# Designing a nanobody against a bacterial nuclease-domain protein

The target is a bacterial Phage-Barnase-EndoU-ColicinE5/D-RelE like nuclease 3 domain-containing protein.

Target sequence: MAKVSDRYGNQIEITDERWNHIITGHPELKDFHEEVLETIKKGRRRQDTIDDKKYKYIKDFANLPLGYTHLVVVVKLIKNKFVLTAYGIER

Starting nanobody, numbered sequentially along the chain: EVQLVESGGGLVQAGGSLGLSCSASGLSVSSNGMGWYRQAPGKQREFVARISRKGRNYYADTVKGRFTISRDNAKNTVYLQMNSLKPEDTAVYYCSSGKGMYPGYWGQGTLVTVSS

A model of the two together, with the target as the first chain:
Amino acid sequence: MAKVSDRYGNQIEITDERWNHIITGHPELKDFHEEVLETIKKGRRRQDTIDDKKYKYIKDFANLPLGYTHLVVVVKLIKNKFVLTAYGIER
Amino acid sequence: EVQLVESGGGLVQAGGSLGLSCSASGLSVSSNGMGWYRQAPGKQREFVARISRKGRNYYADTVKGRFTISRDNAKNTVYLQMNSLKPEDTAVYYCSSGKGMYPGYWGQGTLVTVSS
Repeated sequence: MAKVSDRYGNQIEITDERWNHIITGHPELKDFHEEVLETIKKGRRRQDTIDDKKYKYIKDFANLPLGYTHLVVVVKLIKNKFVLTAYGIER
Repeated sequence: EVQLVESGGGLVQAGGSLGLSCSASGLSVSSNGMGWYRQAPGKQREFVARISRKGRNYYADTVKGRFTISRDNAKNTVYLQMNSLKPEDTAVYYCSSGKGMYPGYWGQGTLVTVSS
């Protein structure tokens, strides 16, 4: 279980179950738990256009695998605030 | 709705070759990074190969020199050519999109069995 605060005052949770789900779908991210937390902490936030409780945090990193340049962390901001998933993108 | 459908799996002898295909609908393989992953019985899913939006290829060390990822944008299809197959390559192979990697962006998988 990890918790991290974003710049907007939300305390956001990543459970061990959720982290295992993320790395099952994205095994290349298994060693990048800290970068996922940092993306929430310091990344730029955007609200989803369809689900207004869902937000994407995005941040660049120099050390990502497979040619990725940024991480995206998808968060649900409802009664409890938690990570849905995370993935790499290239810009 | 995104759908990825893998095909081409089967039984092959060690040293042999096999080509896998991934047909995509609901997304364009030219606008997204695409990848192949595999999962052997009792093991965690592992990365195999990726082709970036810009056409760069990336491979796991265990398959470099033996596997080739490619795509055909007109057919909206991604390929994995597997040469010099080893029993350790036995797994279910999954196609995946780099865009929004939620459980709905994986195919059903295709089984590859490499016999010694």

Every structure and binding outcome here is computed, not measured.

## CDR2 and CDR3 at the target's loops and strands

Round 1 makes R50I and P103T in the starting binder, our first reference. In CDR2, R50 hydrogen-bonds to the backbone of target L66, packs against L66 and Y68, and forms a salt bridge with E90. In CDR3, P103 has no steady contact. Is the pair beneficial, detrimental or neutral?

Result: Strongly detrimental, the prediction says. No reliable pose emerges. Isoleucine cannot supply arginine's polar bonds, but either mutation could be responsible.

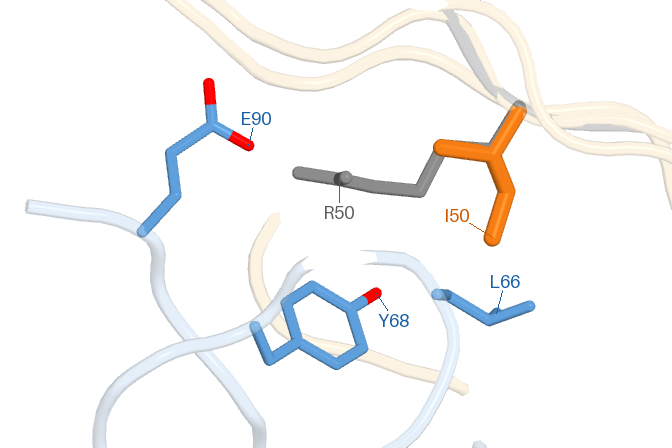
R50I overlaid on the reference pose near target L66, Y68 and E90, with the old side chain gray, the new one orange and target residues blue. Each close-up shows one of several predicted models, with close polar atoms joined by dashes; the text goes by what most predictions agree on, which may be fewer bonds.

Round 2 makes G100M and M101N in CDR3, where both original residues graze target Y87. True or false: the variant binds less tightly than the reference?

Result: False; predicted binding is roughly equal, and the reference stays. M100 finds no steady partner and N101 only brushes target K56 and Y87, so little seems gained or lost.

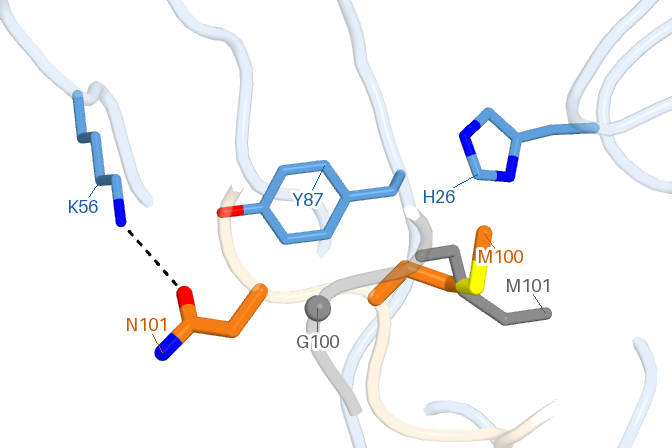
G100M and M101N near target H26, K56 and Y87.

Round 3 tries R50T alone, replacing the arginine that links target L66, Y68 and E90. If only improvements are worth keeping, does it qualify?

Result: It doesn't; predicted binding falls sharply, with no dependable pose. Threonine is probably too short to span these partners, and it has no charge to pair with E90.

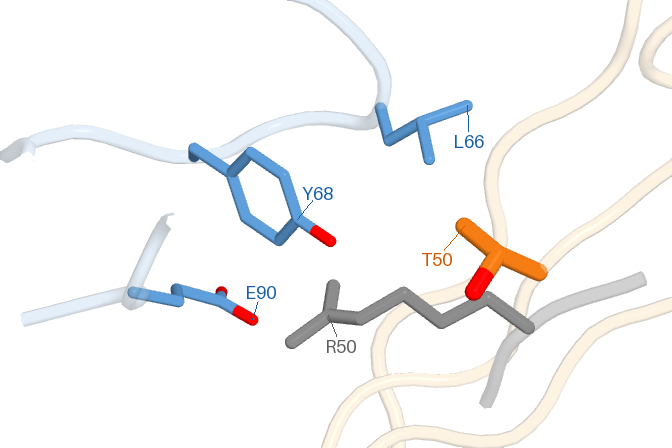
R50T beside target L66, Y68 and E90.

Round 4 makes R53K in CDR2. R53 packs against target E90 and hydrogen-bonds to it through its own backbone. Is the mutation harmful or helpful?

Result: Neither, by the prediction, so R53 stays. Lysine keeps both contacts and adds a hydrogen bond to E90's backbone. Either long, positive side chain seems to serve.

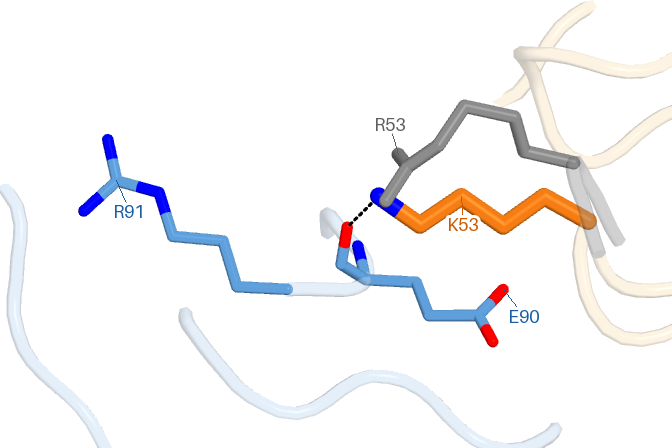
R53K beside target E90 and R91.

Round 5 combines S52H in CDR2 with G98F in CDR3. S52 lightly touches target E90, and G98 lightly touches target G88. Which binds more tightly, variant or reference?

Result: The reference, by a wide predicted margin. The variant has no convincing pose. Rings may crowd these small sites, though the two effects cannot be separated.

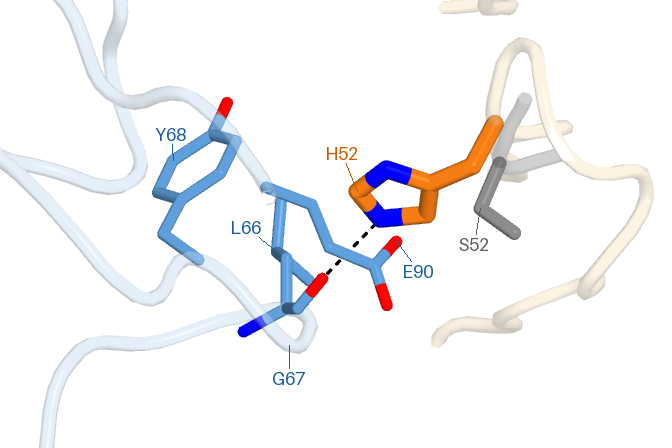
S52H near target L66, G67, Y68 and E90.

Round 6 makes M101D, replacing the methionine that grazes target Y87. Which label fits: beneficial, detrimental or neutral?

Result: Beneficial in the model, and this becomes the reference. D101 forms a salt bridge with target R91, packs against I89 and makes a backbone hydrogen bond to Y87. The negative charge probably anchors the loop, which the similarly sized but neutral asparagine did not do in round 2.

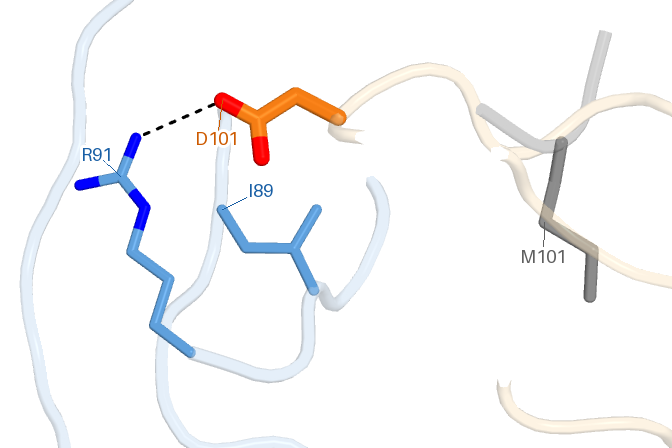
M101D beside target I89 and R91.

## The binder's contacts with target L66, Y87 and R91

Round 7 pairs Y58W with D101Q. Y58, in CDR2, lies against target L66 and G67, while D101 engages target Y87, I89 and R91. True or false: this variant binds less tightly?

Result: True, it is predicted to bind less tightly. W58 keeps the same partners, but uncharged Q101 has no steady contact. Binder R53 loses its hold on target E90, and P103 gives up its packing on target Y87 while binder Y102 gains some. The missing salt bridge is a plausible cause, but W58 may contribute.

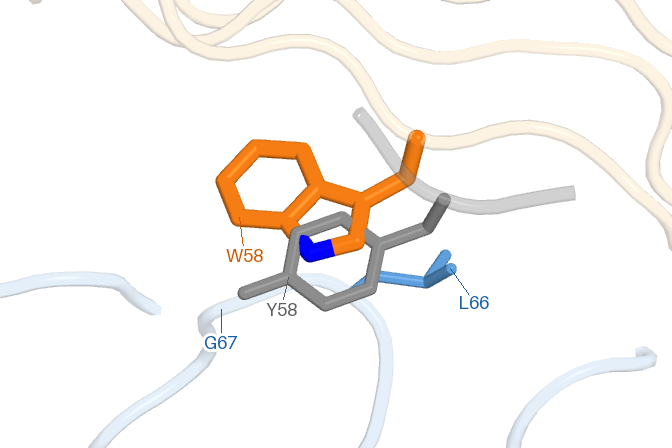
Y58W beside target L66 and G67.

Round 8 makes Y58I, changing the tyrosine that rests on target L66 and G67. Does it qualify as an improvement?

Result: It doesn't; expected binding drops steeply, and no trustworthy pose is found. A flat ring may cover this stretch of loop in a way that branched isoleucine cannot.

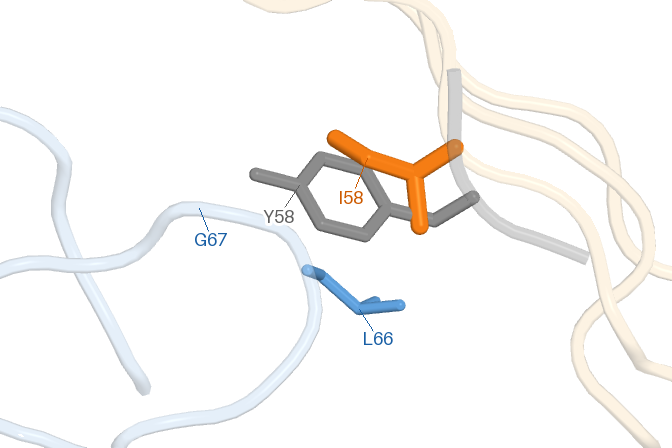
Y58I beside target L66 and G67.

Round 9 combines S52Y and P103M. S52 brushes target E90, and P103 now packs against target H26 and Y87. Harmful or helpful?

Result: Very harmful, the model suggests, with no settled pose. Tyrosine may be too bulky at 52, or losing proline may loosen CDR3.

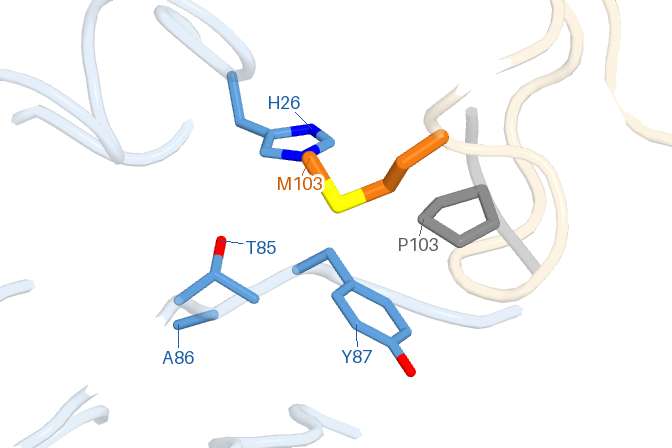
P103M overlaid on the reference pose near target H26, T85, A86 and Y87.

Round 10 makes R50T in the D101 reference, where R50 still joins target L66, Y68 and E90. Which binds more tightly, variant or reference?

Result: The reference is predicted to, by far. Again no reliable pose appears, so the added CDR3 salt bridge apparently cannot stand in for R50.

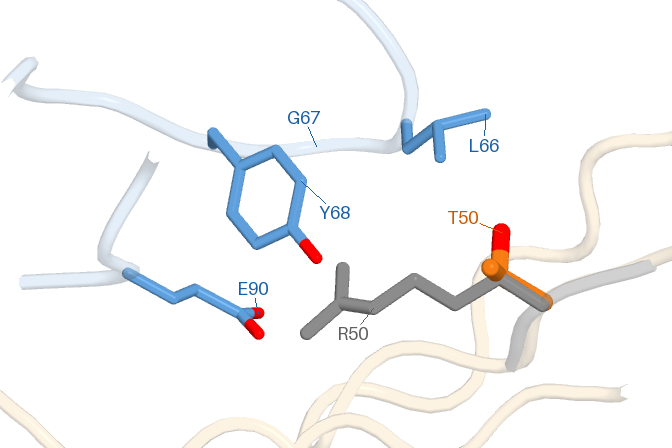
R50T overlaid on the reference pose near target L66, G67, Y68 and E90.

Round 11 makes D101G, removing the side chain that pairs with target R91 at a position also contacting Y87 and I89. Beneficial, detrimental or neutral?

Result: Detrimental, as computed. The pose shifts, G101 only skims target Y87, and binder P103 stops packing against that ring. Glycine lacks the charge and adds flexibility, both of which probably unsettle the loop.

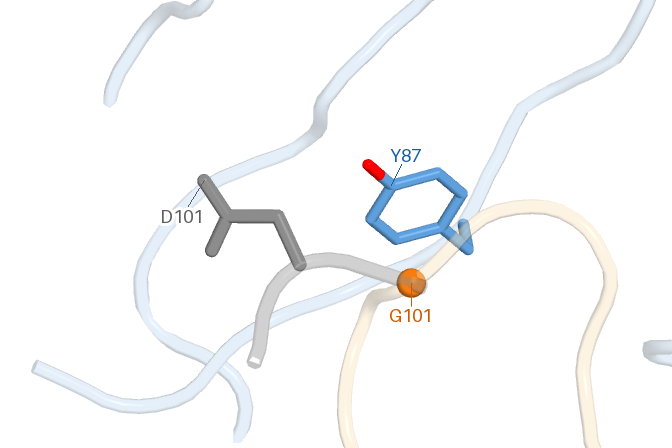
D101G near target Y87.

Round 12 pairs R50L with P103F. R50 contacts target L66, Y68 and E90, and P103 rests on target H26 and Y87. True or false: the variant binds less tightly?

Result: True; predicted binding is far weaker, and the pose is uncertain. Losing R50 could be enough, so this says little about phenylalanine at 103.

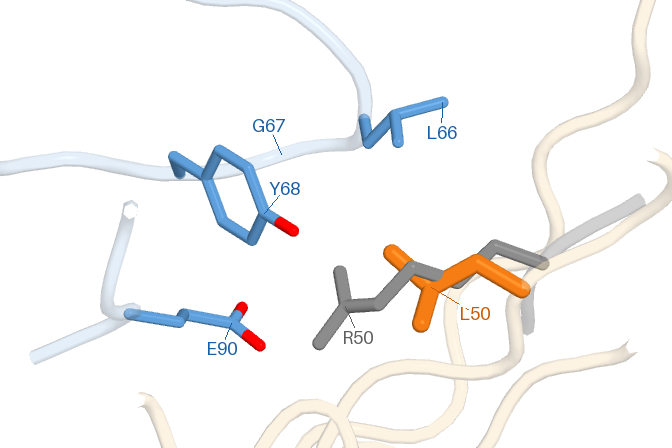
R50L beside target L66, G67, Y68 and E90.

## CDR2 around target G67 and E90

Round 13 makes S52T and R56I, both in CDR2. S52 grazes target E90, while R56 has no steady contact. Does the pair qualify as an improvement?

Result: It qualifies; predicted binding rises, and both mutations enter the reference. T52 lightly touches target L66, G67 and E90, I56 has no steady partner, and binder R53 gains a salt bridge with E90. Threonine's extra methyl may fill a small gap, but neither mutation can be credited alone.

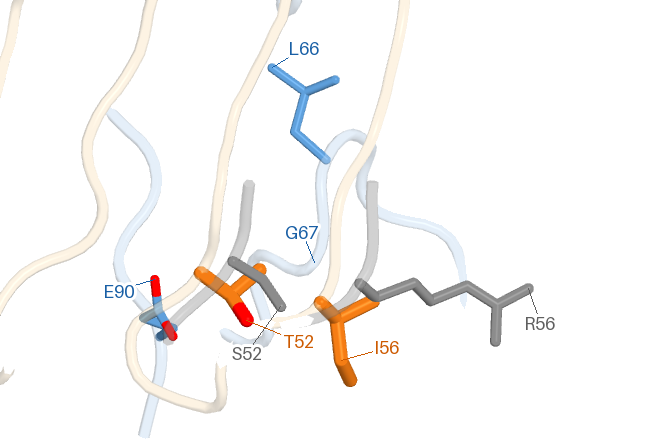
S52T and R56I near target L66, G67 and E90.

Round 14 tries R50L alone. Besides its earlier contacts with target L66, Y68 and E90, R50 now hydrogen-bonds to Y68. Harmful or helpful?

Result: Severely harmful in the prediction, leaving no credible pose. Leucine offers packing without charge or side-chain hydrogen bonds, which appears insufficient here.

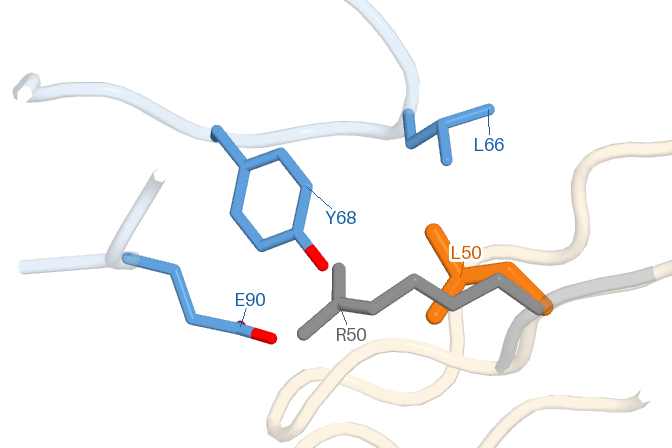
R50L overlaid on the reference pose near target L66, Y68 and E90.

Round 15 tries Y58W alone, at the ring that covers target L66 and G67. Does variant or reference bind more tightly?

Result: The reference does, according to the model. W58 packs against the same residues, so the contacts do not explain the loss. Tryptophan is less costly than isoleucine was, consistent with a preference for a ring.

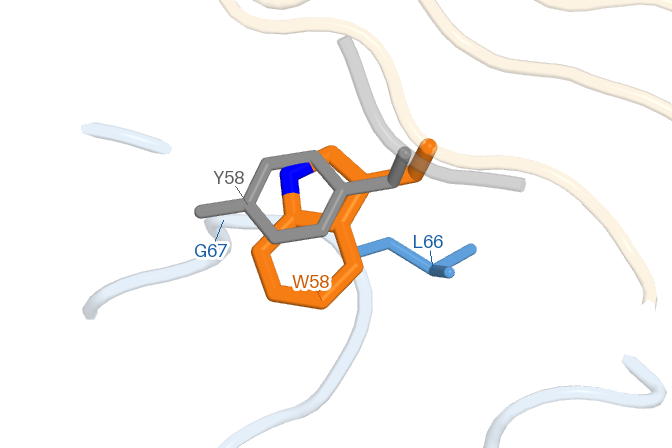
Y58W beside target L66 and G67.

## CDR1, CDR3 and the edges of the interface

Round 16 combines G33F in CDR1 with D101Y. G33 just touches target E90, and D101 bonds to target Y87 and R91. Beneficial, detrimental or neutral?

Result: Predicted to be strongly detrimental, with no clear pose. Tyrosine cannot form the salt bridge, and phenylalanine may crowd E90; their shares are unknown.

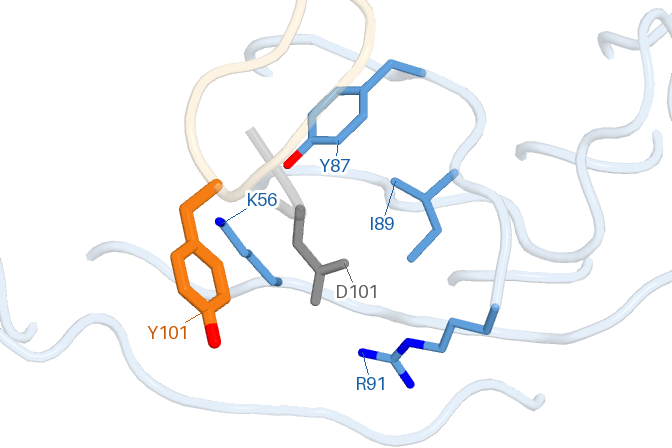
D101Y overlaid on the reference pose near target K56, Y87, I89 and R91.

Round 17 makes G104P in CDR3, where the glycine has no steady target contact. True or false: the variant binds less tightly?

Result: False; it is predicted to bind more tightly and becomes the reference. P104 packs against target H26 and Y87, and binder D101 gains a backbone hydrogen bond to target K56. Proline likely supplies a surface for the two rings while stiffening the loop.

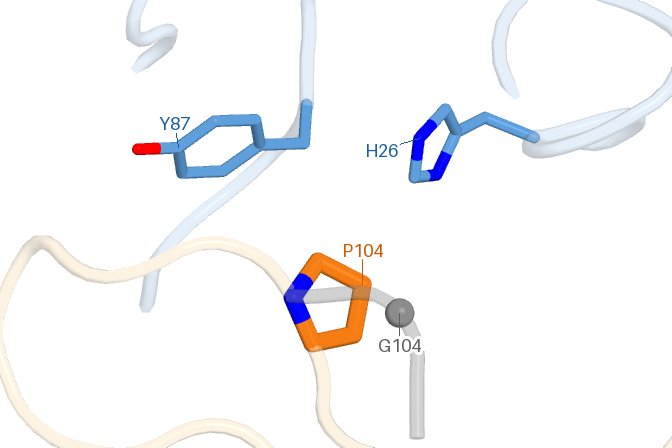
G104P beside target H26 and Y87.

Round 18 makes N57T in CDR2, where the asparagine has no lasting target contact. Does it qualify as an improvement?

Result: It doesn't; computed binding is flat, so N57 stays. Threonine finds no steady partner either, which probably explains the indifference.

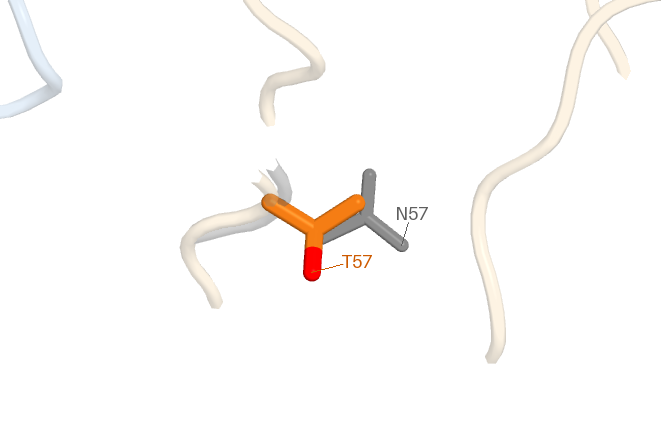
N57T, with no target residue close enough to draw.

Round 19 pairs S31T in CDR1 with I56S in CDR2. Neither existing residue steadily touches the target. Harmful or helpful?

Result: Neither, as modelled, and the reference stays. Both replacements also lack steady contacts, though binder R53 gains a hydrogen bond to the backbone of target R91. This suggests that isoleucine itself is not essential at 56.

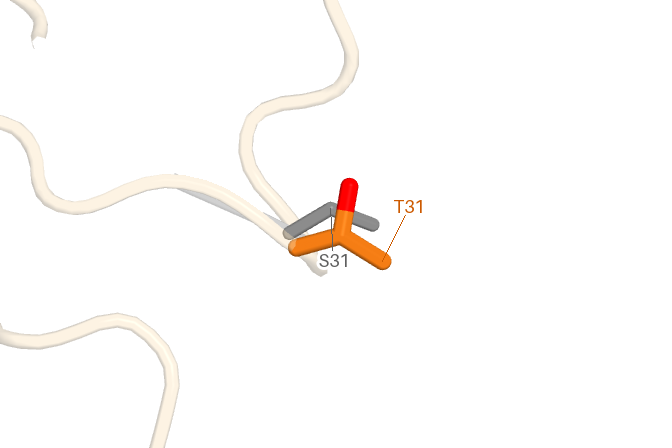
S31T, with no target residue close enough to draw.

## What this target wants from a binder

The best design comes from round 17 and carries S52T, R56I, M101D and G104P. Its predicted binding is far better than the start's, with moderate confidence in the modelled interface.

Final sequence: EVQLVESGGGLVQAGGSLGLSCSASGLSVSSNGMGWYRQAPGKQREFVARITRKGINYYADTVKGRFTISRDNAKNTVYLQMNSLKPEDTAVYYCSSGKGDYPPYWGQGTLVTVSS

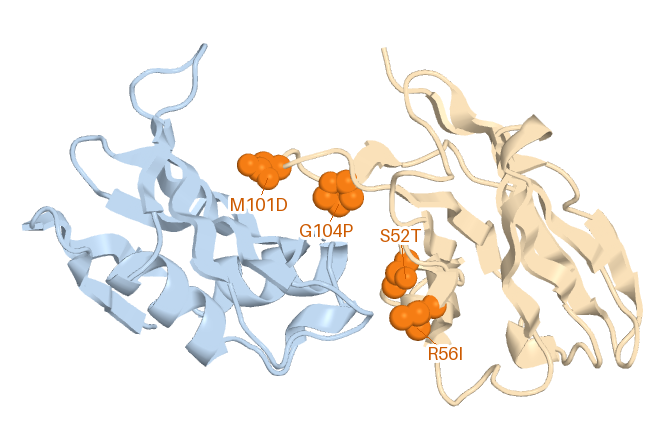
The final complex, with the target pale blue, the binder pale orange and the side chains that differ from the start as orange spheres.

In CDR2, the predictions favor arginine at 50 to link target L66, Y68 and E90, and tyrosine at 58 over target L66 and G67. Position 53 accepts arginine or lysine beside target E90, and 52 seems to suit a small residue such as threonine.

In CDR3, they favor aspartate at 101, pairing with target R91 while its backbone bonds to K56 and Y87. Proline at 104 packs against target H26 and Y87. Binder P103 also rests on Y87, but is never changed alone.

In the framework, Y37 packs against target P27 and E28 and hydrogen-bonds to E28, while F47 packs against target L66; neither is tested. Binder positions 31, 56 and 57 appear tolerant.

The predictions argue against shorter, uncharged residues at 50, isoleucine or tryptophan at 58, and losing the charge at 101. Bulky rings at 33, 52 and 98 also look risky, though that evidence comes only from paired mutations.